# Changing an antibody Fv against SH2 domain-containing protein 1A

Our target is SH2 domain-containing protein 1A: MEKVSVYHGNISREMGEKLLSDAGKDGSYLLRDSETMPGMYCLCVLHKNLVYTYRVHQTSTGSWTAEAAPGVTRRLFRKVQNLISAYEKPNQGIATHLQHPVERTVTKIV

Our starting binder is an antibody Fv: VH: EVQLVESGGGVVQPGGSLRLSCAVSGFNFSEAAMHWVRQAPGKGLDWVSLISAGGDNIYYADSVKGRFTISRDSSKNSLYLQMNSLRTEDTALYYCAKHNYGQYSSGYRGIAIWGQGTMVTVSS VL: DIQMTQSPSSLSASVGDRVTITCRASQSVEFYLNWYQQKPGKAPKLLIYVANRLQSGVPSRFSGSGSGTDFTLTISSLQPEDFATYYCQQAWNYPYTFGPGTKVDIK

The two are predicted to dock like this:
Amino acid sequence: MEKVSVYHGNISREMGEKLLSDAGKDGSYLLRDSETMPGMYCLCVLHKNLVYTYRVHQTSTGSWTAEAAPGVTRRLFRKVQNLISAYEKPNQGIATHLQHPVERTVTKIV
Amino acid sequence: EVQLVESGGGVVQPGGSLRLSCAVSGFNFSEAAMHWVRQAPGKGLDWVSLISAGGDNIYYADSVKGRFTISRDSSKNSLYLQMNSLRTEDTALYYCAKHNYGQYSSGYRGIAIWGQGTMVTVSS
Amino acid sequence: DIQMTQSPSSLSASVGDRVTITCRASQSVEFYLNWYQQKPGKAPKLLIYVANRLQSGVPSRFSGSGSGTDFTLTISSLQPEDFATYYCQQAWNYPYTFGPGTKVDIK
Repeated sequence: MEKVSVYHGNISREMGEKLLSDAGKDGSYLLRDSETMPGMYCLCVLHKNLVYTYRVHQTSTGSWTAEAAPGVTRRLFRKVQNLISAYEKPNQGIATHLQHPVERTVTKIV
Repeated sequence: EVQLVESGGGVVQPGGSLRLSCAVSGFNFSEAAMHWVRQAPGKGLDWVSLISAGGDNIYYADSVKGRFTISRDSSKNSLYLQMNSLRTEDTALYYCAKHNYGQYSSGYRGIAIWGQGTMVTVSS
Repeated sequence: DIQMTQSPSSLSASVGDRVTITCRASQSVEFYLNWYQQKPGKAPKLLIYVANRLQSGVPSRFSGSGSGTDFTLTISSLQPEDFATYYCQQAWNYPYTFGPGTKVDIK
């Protein structure tokens, strides 16, 4: 997870939304920790000025999955990068396909 | 107030057909996935079907595949279950239920909103 | 299809007792396991979702635990209103499936 450039760690939901809003382009996206479910992640996507959040986690067998749109069947991926690549394609069961990675800034220290 | 009101149940012979309806109010129906769940008298819960919010994804229990068709009409705020080739084992109270899902969050939260049910009896 | 079993099928207990109900899945459902309470003539009521999350308005005496194939619903101190049938339900894969239920009766 730490090698995933769009992963921002334990930032708040509000901070994630701010980062996406500041990026401002439809299909801007990032990953963060879930505030409510330890060991889970949130894939956050900007679409029509709203942030859509999809739970992502690693299964007990090591595969990665996302809970996409309501009622959409789960897909399993070997790596989180494979998950991201799959959702870069249109019509995969999220609000819009992943288009503009919002990458973590690792050099910002005070 | 959120309400789910089922109708269309009745008594039918084996091989017959029935169409169940569920009138929906109190939430944005176009954004909700919906379930049908049934319960035979004195028996447990039996999941029947789900339709996604957009209508593009539909799933059925194996026992009803090819015989039942779930559909929705967002302009009428209504969910439907067309039941064909009915069998005696389809006799049950049929619940309409809302898939519980955050508006801008993908977290599944079970089925918190259920209707009162409509009774279907299949007997000769 | 993922088959669900529950144990026991029924039990008798007194007010104040600690009650434990188990649910087993035929294959891993990760943490996608929900618990429902149903009283005669009523629609089911969601108690616990995703293994251990308490639904809004559900008393804190209810708790859920487990992951994978084995799950437990616990009522720490049984109350008169808790006499009902309890169902587990997996939401990992379609078709979704319920357990057969556990009836909790007054002793």

The site combines strand residues between Leu50 and Thr59 with two target loops, Thr36 to Met40 and Glu67 to Arg74. Binder residues carry H: or L: for the heavy or light chain, numbered sequentially along each, and target residues have no prefix.

Every structure here is computed, and each change's effect is inferred from the predicted interface rather than measured. We build each mutant on the best design so far, the baseline.

## H:Y108F and L:R53E

H:Tyr108 hydrogen-bonds through its backbone to Glu67, and L:Arg53 bonds to the Thr36 backbone. Relative to the baseline, these changes seem to disfavor complex formation. The model cannot place the mutant reliably, so we cannot tell whether the missing hydroxyl or the reversed charge matters. We keep neither.

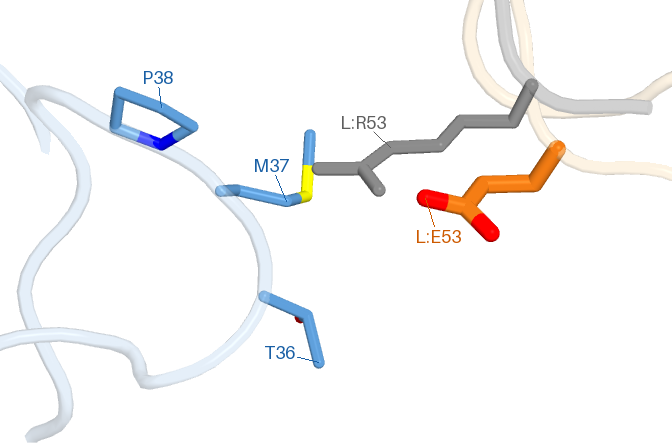
L:R53E near Thr36, Met37 and Pro38, with the old side chain gray, the new one orange and target residues blue. Only one of the repeated predictions is pictured each time, with dashes for its possible hydrogen bonds; the text counts only contacts that most of the models share.

## H:Y108S

Now the same tyrosine alone becomes serine. For this mutant, the predicted strength of binding grows. Yet serine only grazes Glu67, and H:Ser106 loses its backbone bond to Thr53, so the contacts do not explain the gain. We carry H:Y108S forward.

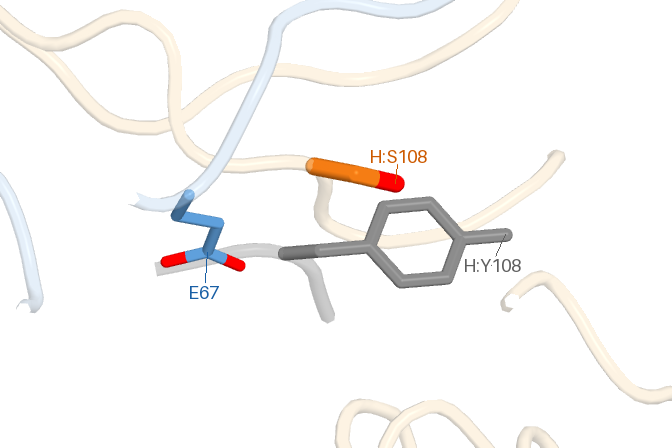
H:Y108S beside Glu67.

## H:S52A and H:S106A

H:Ser52 brushes Pro70 and Gly71, while H:Ser106 rests on Tyr54 and Ala69 and bonds to the Glu67 backbone. After both become alanine, the binder is predicted to bind about as before. H:Ala52 settles against Gly71, and H:Ala106 keeps the packing without the bond. Added packing may offset that loss, or the hydroxyls may matter little. The baseline stays.

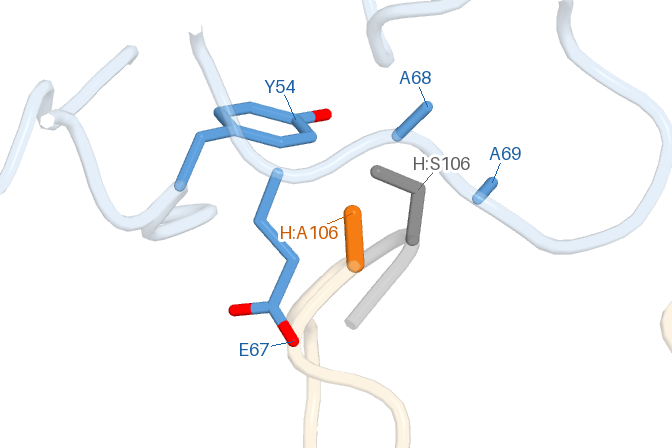
H:S106A among Tyr54, Glu67, Ala68 and Ala69.

## L:E30M

L:Glu30 lies against His57 and Thr59 and hydrogen-bonds to the backbone and side chain of Ser60. Relative to the baseline, methionine seems to disfavor complex formation. It preserves the packing but gives up the Ser60 bonds, a loss apparently uncompensated in this background. We keep glutamate.

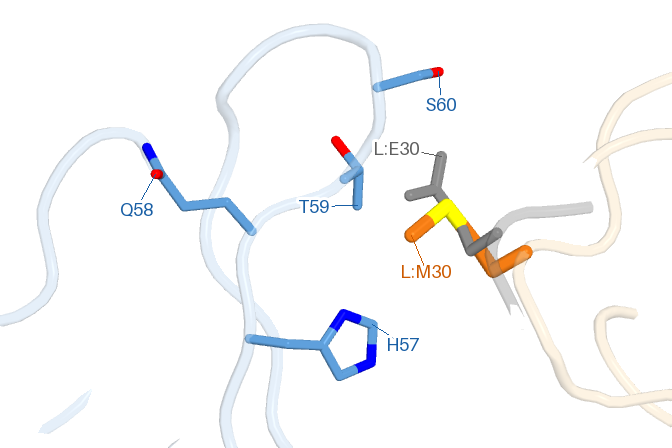
L:E30M alongside His57, Gln58, Thr59 and Ser60.

## H:N57Y, H:Y101W and H:S106Q

H:Asn57 touches Gly71 and bonds to its backbone, H:Tyr101 leans on Pro70, and H:Ser106 contacts Tyr54, Glu67 and Ala69. For this mutant, the computed strength of binding grows.

H:Tyr57 covers Gly71 and Val72, H:Trp101 spreads from Glu67 to Pro70, and H:Gln106 pairs its backbone with Thr53 while touching Tyr54. Broad rings plausibly suit a loop whose small residues leave room for close approach. We cannot divide the credit, and all three go forward.

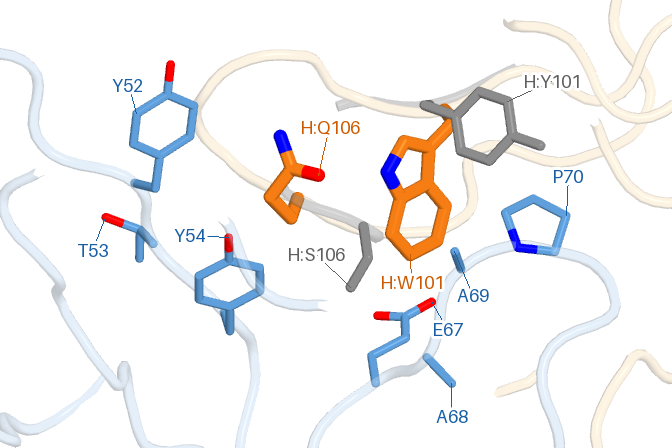
H:S106Q and H:Y101W with Tyr52, Thr53, Tyr54 and Glu67 through Pro70.

## H:A112D

H:Ala112, in the third heavy-chain loop, makes no lasting target contact. After it becomes aspartate, the binder is predicted to bind tighter. Aspartate makes no lasting contact either, but H:Ser105 now bonds to Arg13, L:Trp92 reaches His57, and L:Asn93 replaces L:Ala91 in bonding to Arg74. The effect is presumably indirect, perhaps through loop shape. This becomes our baseline.

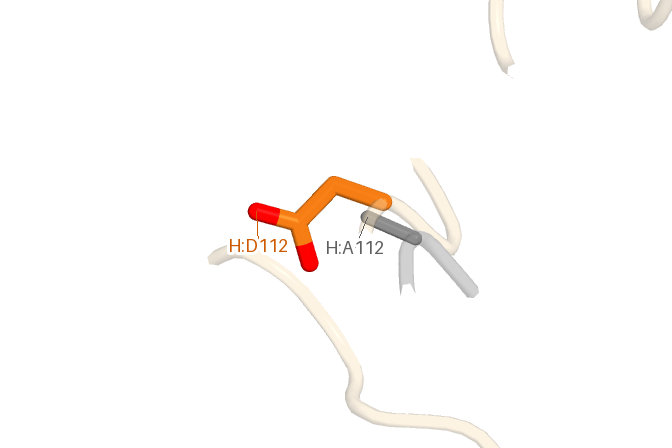
H:A112D, with no target residue near enough to draw.

## L:E30Q, L:Y32G and L:R53K

L:Glu30 bonds to Ser60, L:Tyr32 bonds to His57 and packs against it and Glu67, and L:Arg53 bonds to Thr36. Relative to the baseline, this trio seems to strongly disfavor complex formation. No dependable pose emerges. Glycine removes an entire ring and may loosen the loop, making it a suspect, though an untested one. We discard all three.

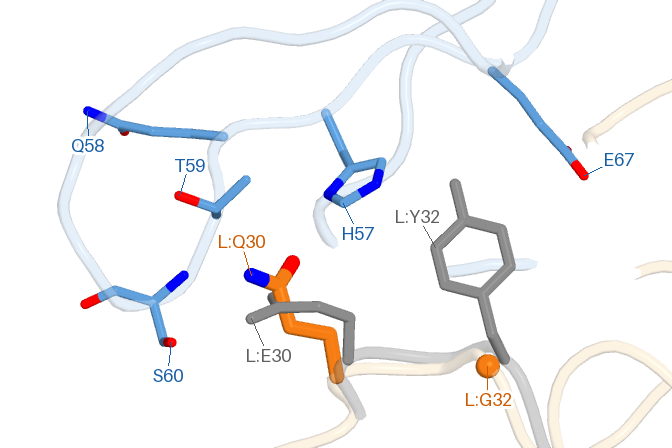
L:E30Q and L:Y32G laid onto the earlier pose, near His57 through Ser60 and Glu67.

## L:A51F

L:Ala51 has no persistent contact with the target. For the phenylalanine mutant, the expected strength of binding shrinks. The new ring reaches Met37, but L:Phe31 loses its hold there, and the bonds from H:Ser105 to Arg13 and L:Asn93 to Arg74 disappear. The added contact may simply displace better ones. Alanine stays.

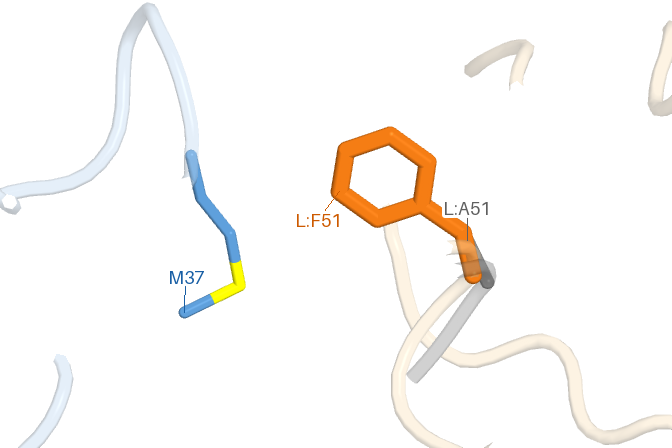
L:A51F next to Met37.

## H:A33I

H:Ala33 sits against Pro70. After it becomes isoleucine, the binder is expected to bind far more loosely. Isoleucine still touches Pro70, but over on the light chain, L:Trp92 loses His57 and Thr59. A branched side chain may be too bulky here, nudging the whole interface. We keep alanine.

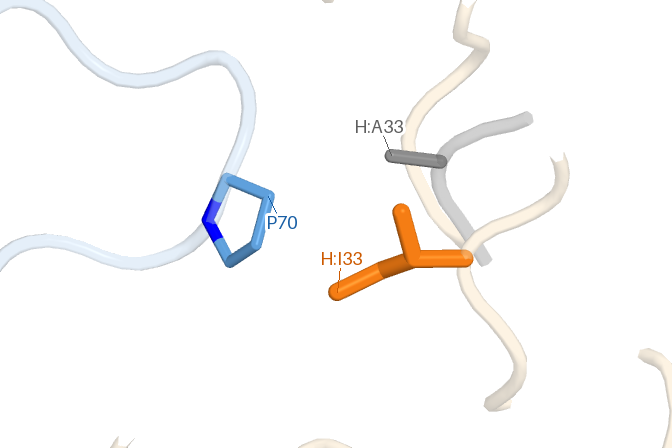
H:A33I against Pro70.

## H:W101L, H:S108T and L:Y94F

H:Trp101 covers Glu67 through Pro70, the H:Ser108 backbone bonds to Arg55 and Glu67, and L:Tyr94 touches Gly71 and bonds to its backbone. Relative to the baseline, these changes seem to strongly disfavor complex formation.

The pose moves: leucine has no stable contact, threonine only skims Glu67, and phenylalanine touches Gly71 without bonding. Any of these losses could contribute, and we retain none of the changes.

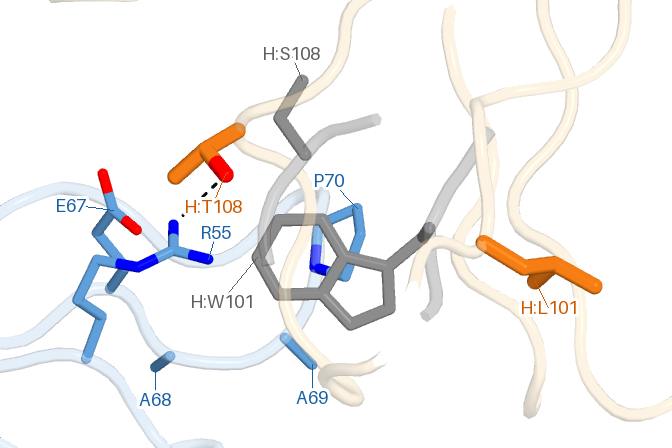
H:W101L and H:S108T with Arg55 and Glu67 through Pro70.

## L:Y94E

Here L:Tyr94, the partner of Gly71, changes alone. For the glutamate mutant, the predicted strength of binding shrinks sharply. Glutamate hardly reaches Gly71, and the backbone bond between H:Tyr104 and Thr53 goes too. Tyrosine probably fits because it offers both a flat face and a hydrogen-bond donor, which a carboxylate lacks. It stays.

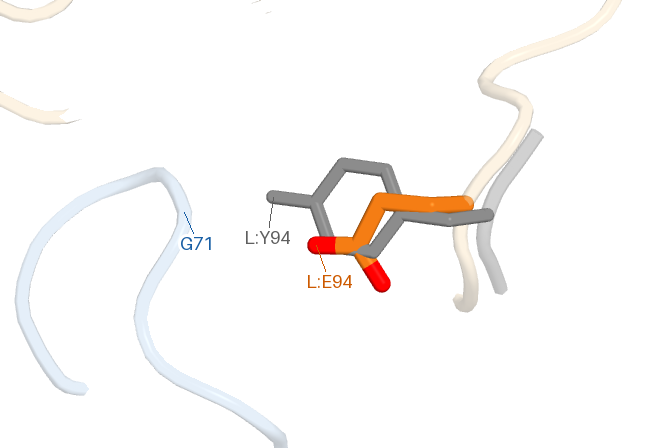
L:Y94E near Gly71, with the old binder laid onto the new pose.

## H:L50H and L:V50P

H:Leu50 packs against Pro70, and L:Val50 against Met37 and Arg55. After these changes, the binder is predicted to bind much more loosely. Histidine instead meets Gly71 and bonds to its backbone, while proline keeps only a glancing contact with Arg55. L:Arg53 also ends up near the like-charged Arg55. Lost packing and repulsion may outweigh the new bond, and we drop both changes.

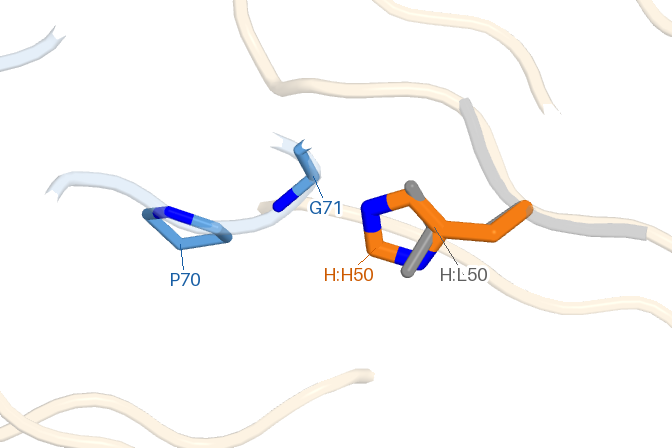
H:L50H near Pro70 and Gly71, with the old binder laid onto the new pose.

## H:Y59L and L:W92D

H:Tyr59 touches Gly71 and bonds to its backbone. L:Trp92 spans His57, Thr59 and Arg74, its backbone bonding to the arginine. Relative to the baseline, this pair seems to strongly disfavor complex formation.

Aspartate gains a salt bridge to Arg74 but lacks the ring's packing, and leucine loses the Gly71 bond. One charge pair apparently cannot repay those combined losses. Both aromatics stay.

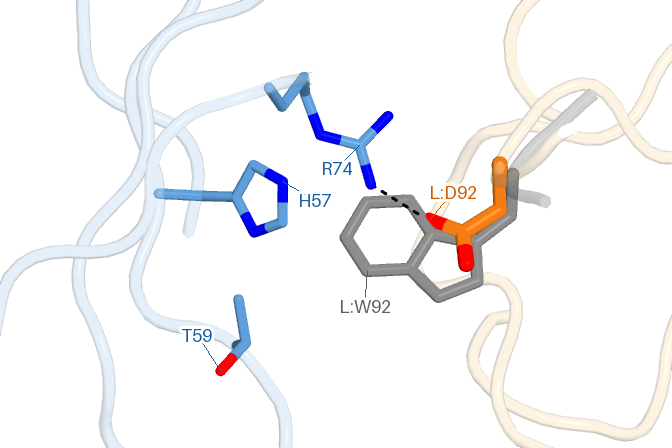
L:W92D with His57, Thr59 and Arg74.

## L:Y49L

L:Tyr49, a framework residue, only just reaches Arg55. For the leucine mutant, the modelled strength of binding shrinks greatly. Leucine makes no regular target contact, and the heavy chain loses packing on Leu50, Glu67 and Pro70. So faint an original contact hardly explains this, and the tyrosine may instead brace the third heavy-chain loop. We keep it.

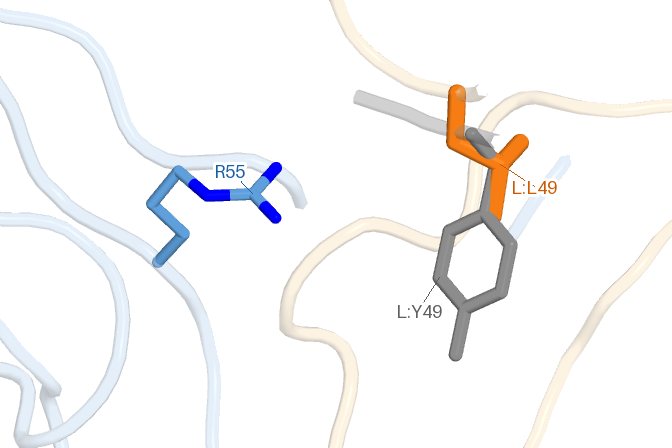
L:Y49L near Arg55.

## H:Y57H and L:Y94N

H:Tyr57 covers Gly71 and Val72, and L:Tyr94 bonds to Gly71. After these changes, the binder is expected to bind more loosely. Histidine preserves both contacts, whereas asparagine falls away from the target. The change at L:94 is the likelier cause, since every replacement tried there loses the Gly71 bond, though this pair cannot prove it. The baseline holds.

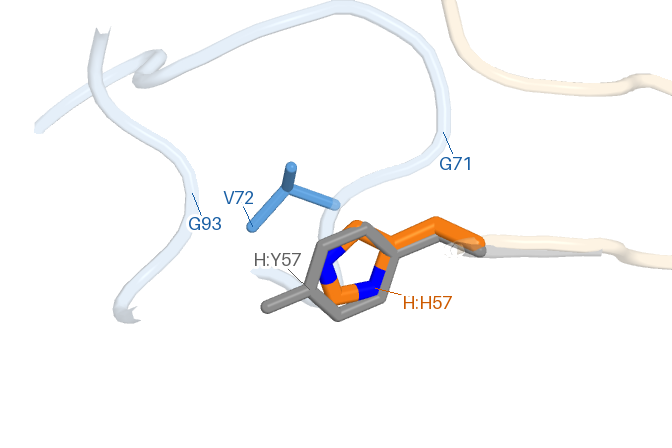
H:Y57H near Gly71, Val72 and Gly93, with the old binder laid onto the new pose.

## H:Y57N and H:Q106S

These changes restore two starting residues. H:Tyr57 lies on Gly71 and Val72, while H:Gln106 pairs with the Thr53 backbone and packs against Thr53 and Tyr54. Relative to the baseline, the reversal seems to disfavor complex formation.

Asparagine loses Val72, and serine trades the glutamine's contacts for a backbone bond to Arg55. With H:Trp101 still present, we infer that at least one of its two companions contributes. We keep both H:Tyr57 and H:Gln106.

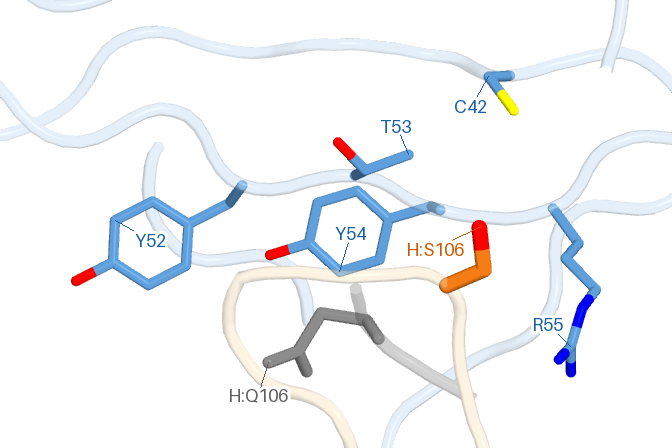
H:Q106S with Cys42 and Tyr52 through Arg55.

## L:E30M and L:R53T

L:Glu30 still touches His57 and Thr59 and bonds to Ser60, while L:Arg53 touches and bonds to Thr36. For this mutant, the predicted strength of binding grows. Methionine rests on Thr59, threonine has no sustained contact, and L:Asn52 picks up a bond to the Thr36 backbone.

Recall that L:E30M alone fared worse on an earlier baseline. The shorter threonine may let L:Asn52 approach Thr36, but the background has also changed, so we cannot credit L:R53T alone. Both go forward.

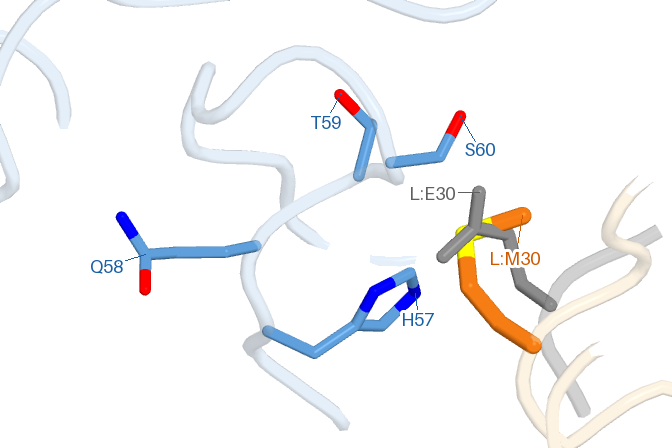
L:E30M beside His57, Gln58, Thr59 and Ser60.

## The resulting design

Our best design carries H:N57Y, H:Y101W, H:S106Q, H:Y108S, H:A112D, L:E30M and L:R53T. It is predicted to bind far better than the start, with a confidently modelled interface.

Its sequence is: VH: EVQLVESGGGVVQPGGSLRLSCAVSGFNFSEAAMHWVRQAPGKGLDWVSLISAGGDYIYYADSVKGRFTISRDSSKNSLYLQMNSLRTEDTALYYCAKHNWGQYSQGSRGIDIWGQGTMVTVSS VL: DIQMTQSPSSLSASVGDRVTITCRASQSVMFYLNWYQQKPGKAPKLLIYVANTLQSGVPSRFSGSGSGTDFTLTISSLQPEDFATYYCQQAWNYPYTFGPGTKVDIK

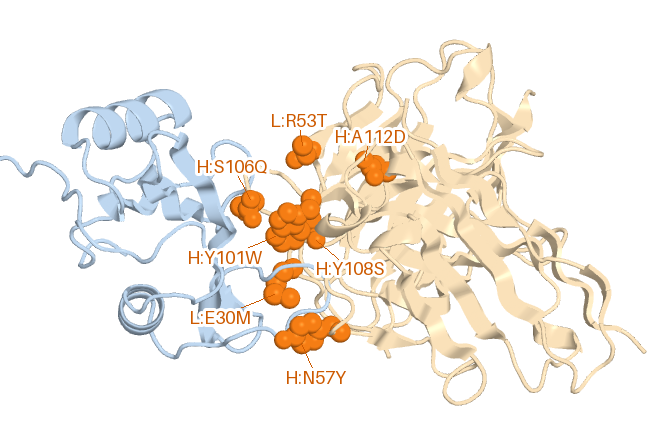
The final complex, with the target pale blue, the binder pale orange and side chains that differ from the start as orange spheres.

## What this target wants

Around the loop from Glu67 to Val72, the predictions favor aromatic cover: H:Trp101 and H:Tyr57 for packing, with H:Tyr59 and L:Tyr94 also bonding to the Gly71 backbone. Against Pro70, they favor small H:Ala33 and nonpolar H:Leu50.

Along the strands, the favored design pairs the backbones of H:Tyr104 and H:Gln106 with Thr53, and places small, polar H:Ser108 by Arg55 and Glu67. L:Phe31, L:Tyr32 and L:Trp92 surround His57 with rings, the tryptophan extending to Arg74. L:Met30 and L:Thr53 are supported only as a pair, while H:Asp112 and L:Tyr49 appear to help indirectly.

The predictions argue against added bulk at H:33 or L:51, and against trading the light chain's contacting rings for small or acidic residues. Judge each new contact by what it costs elsewhere in the interface.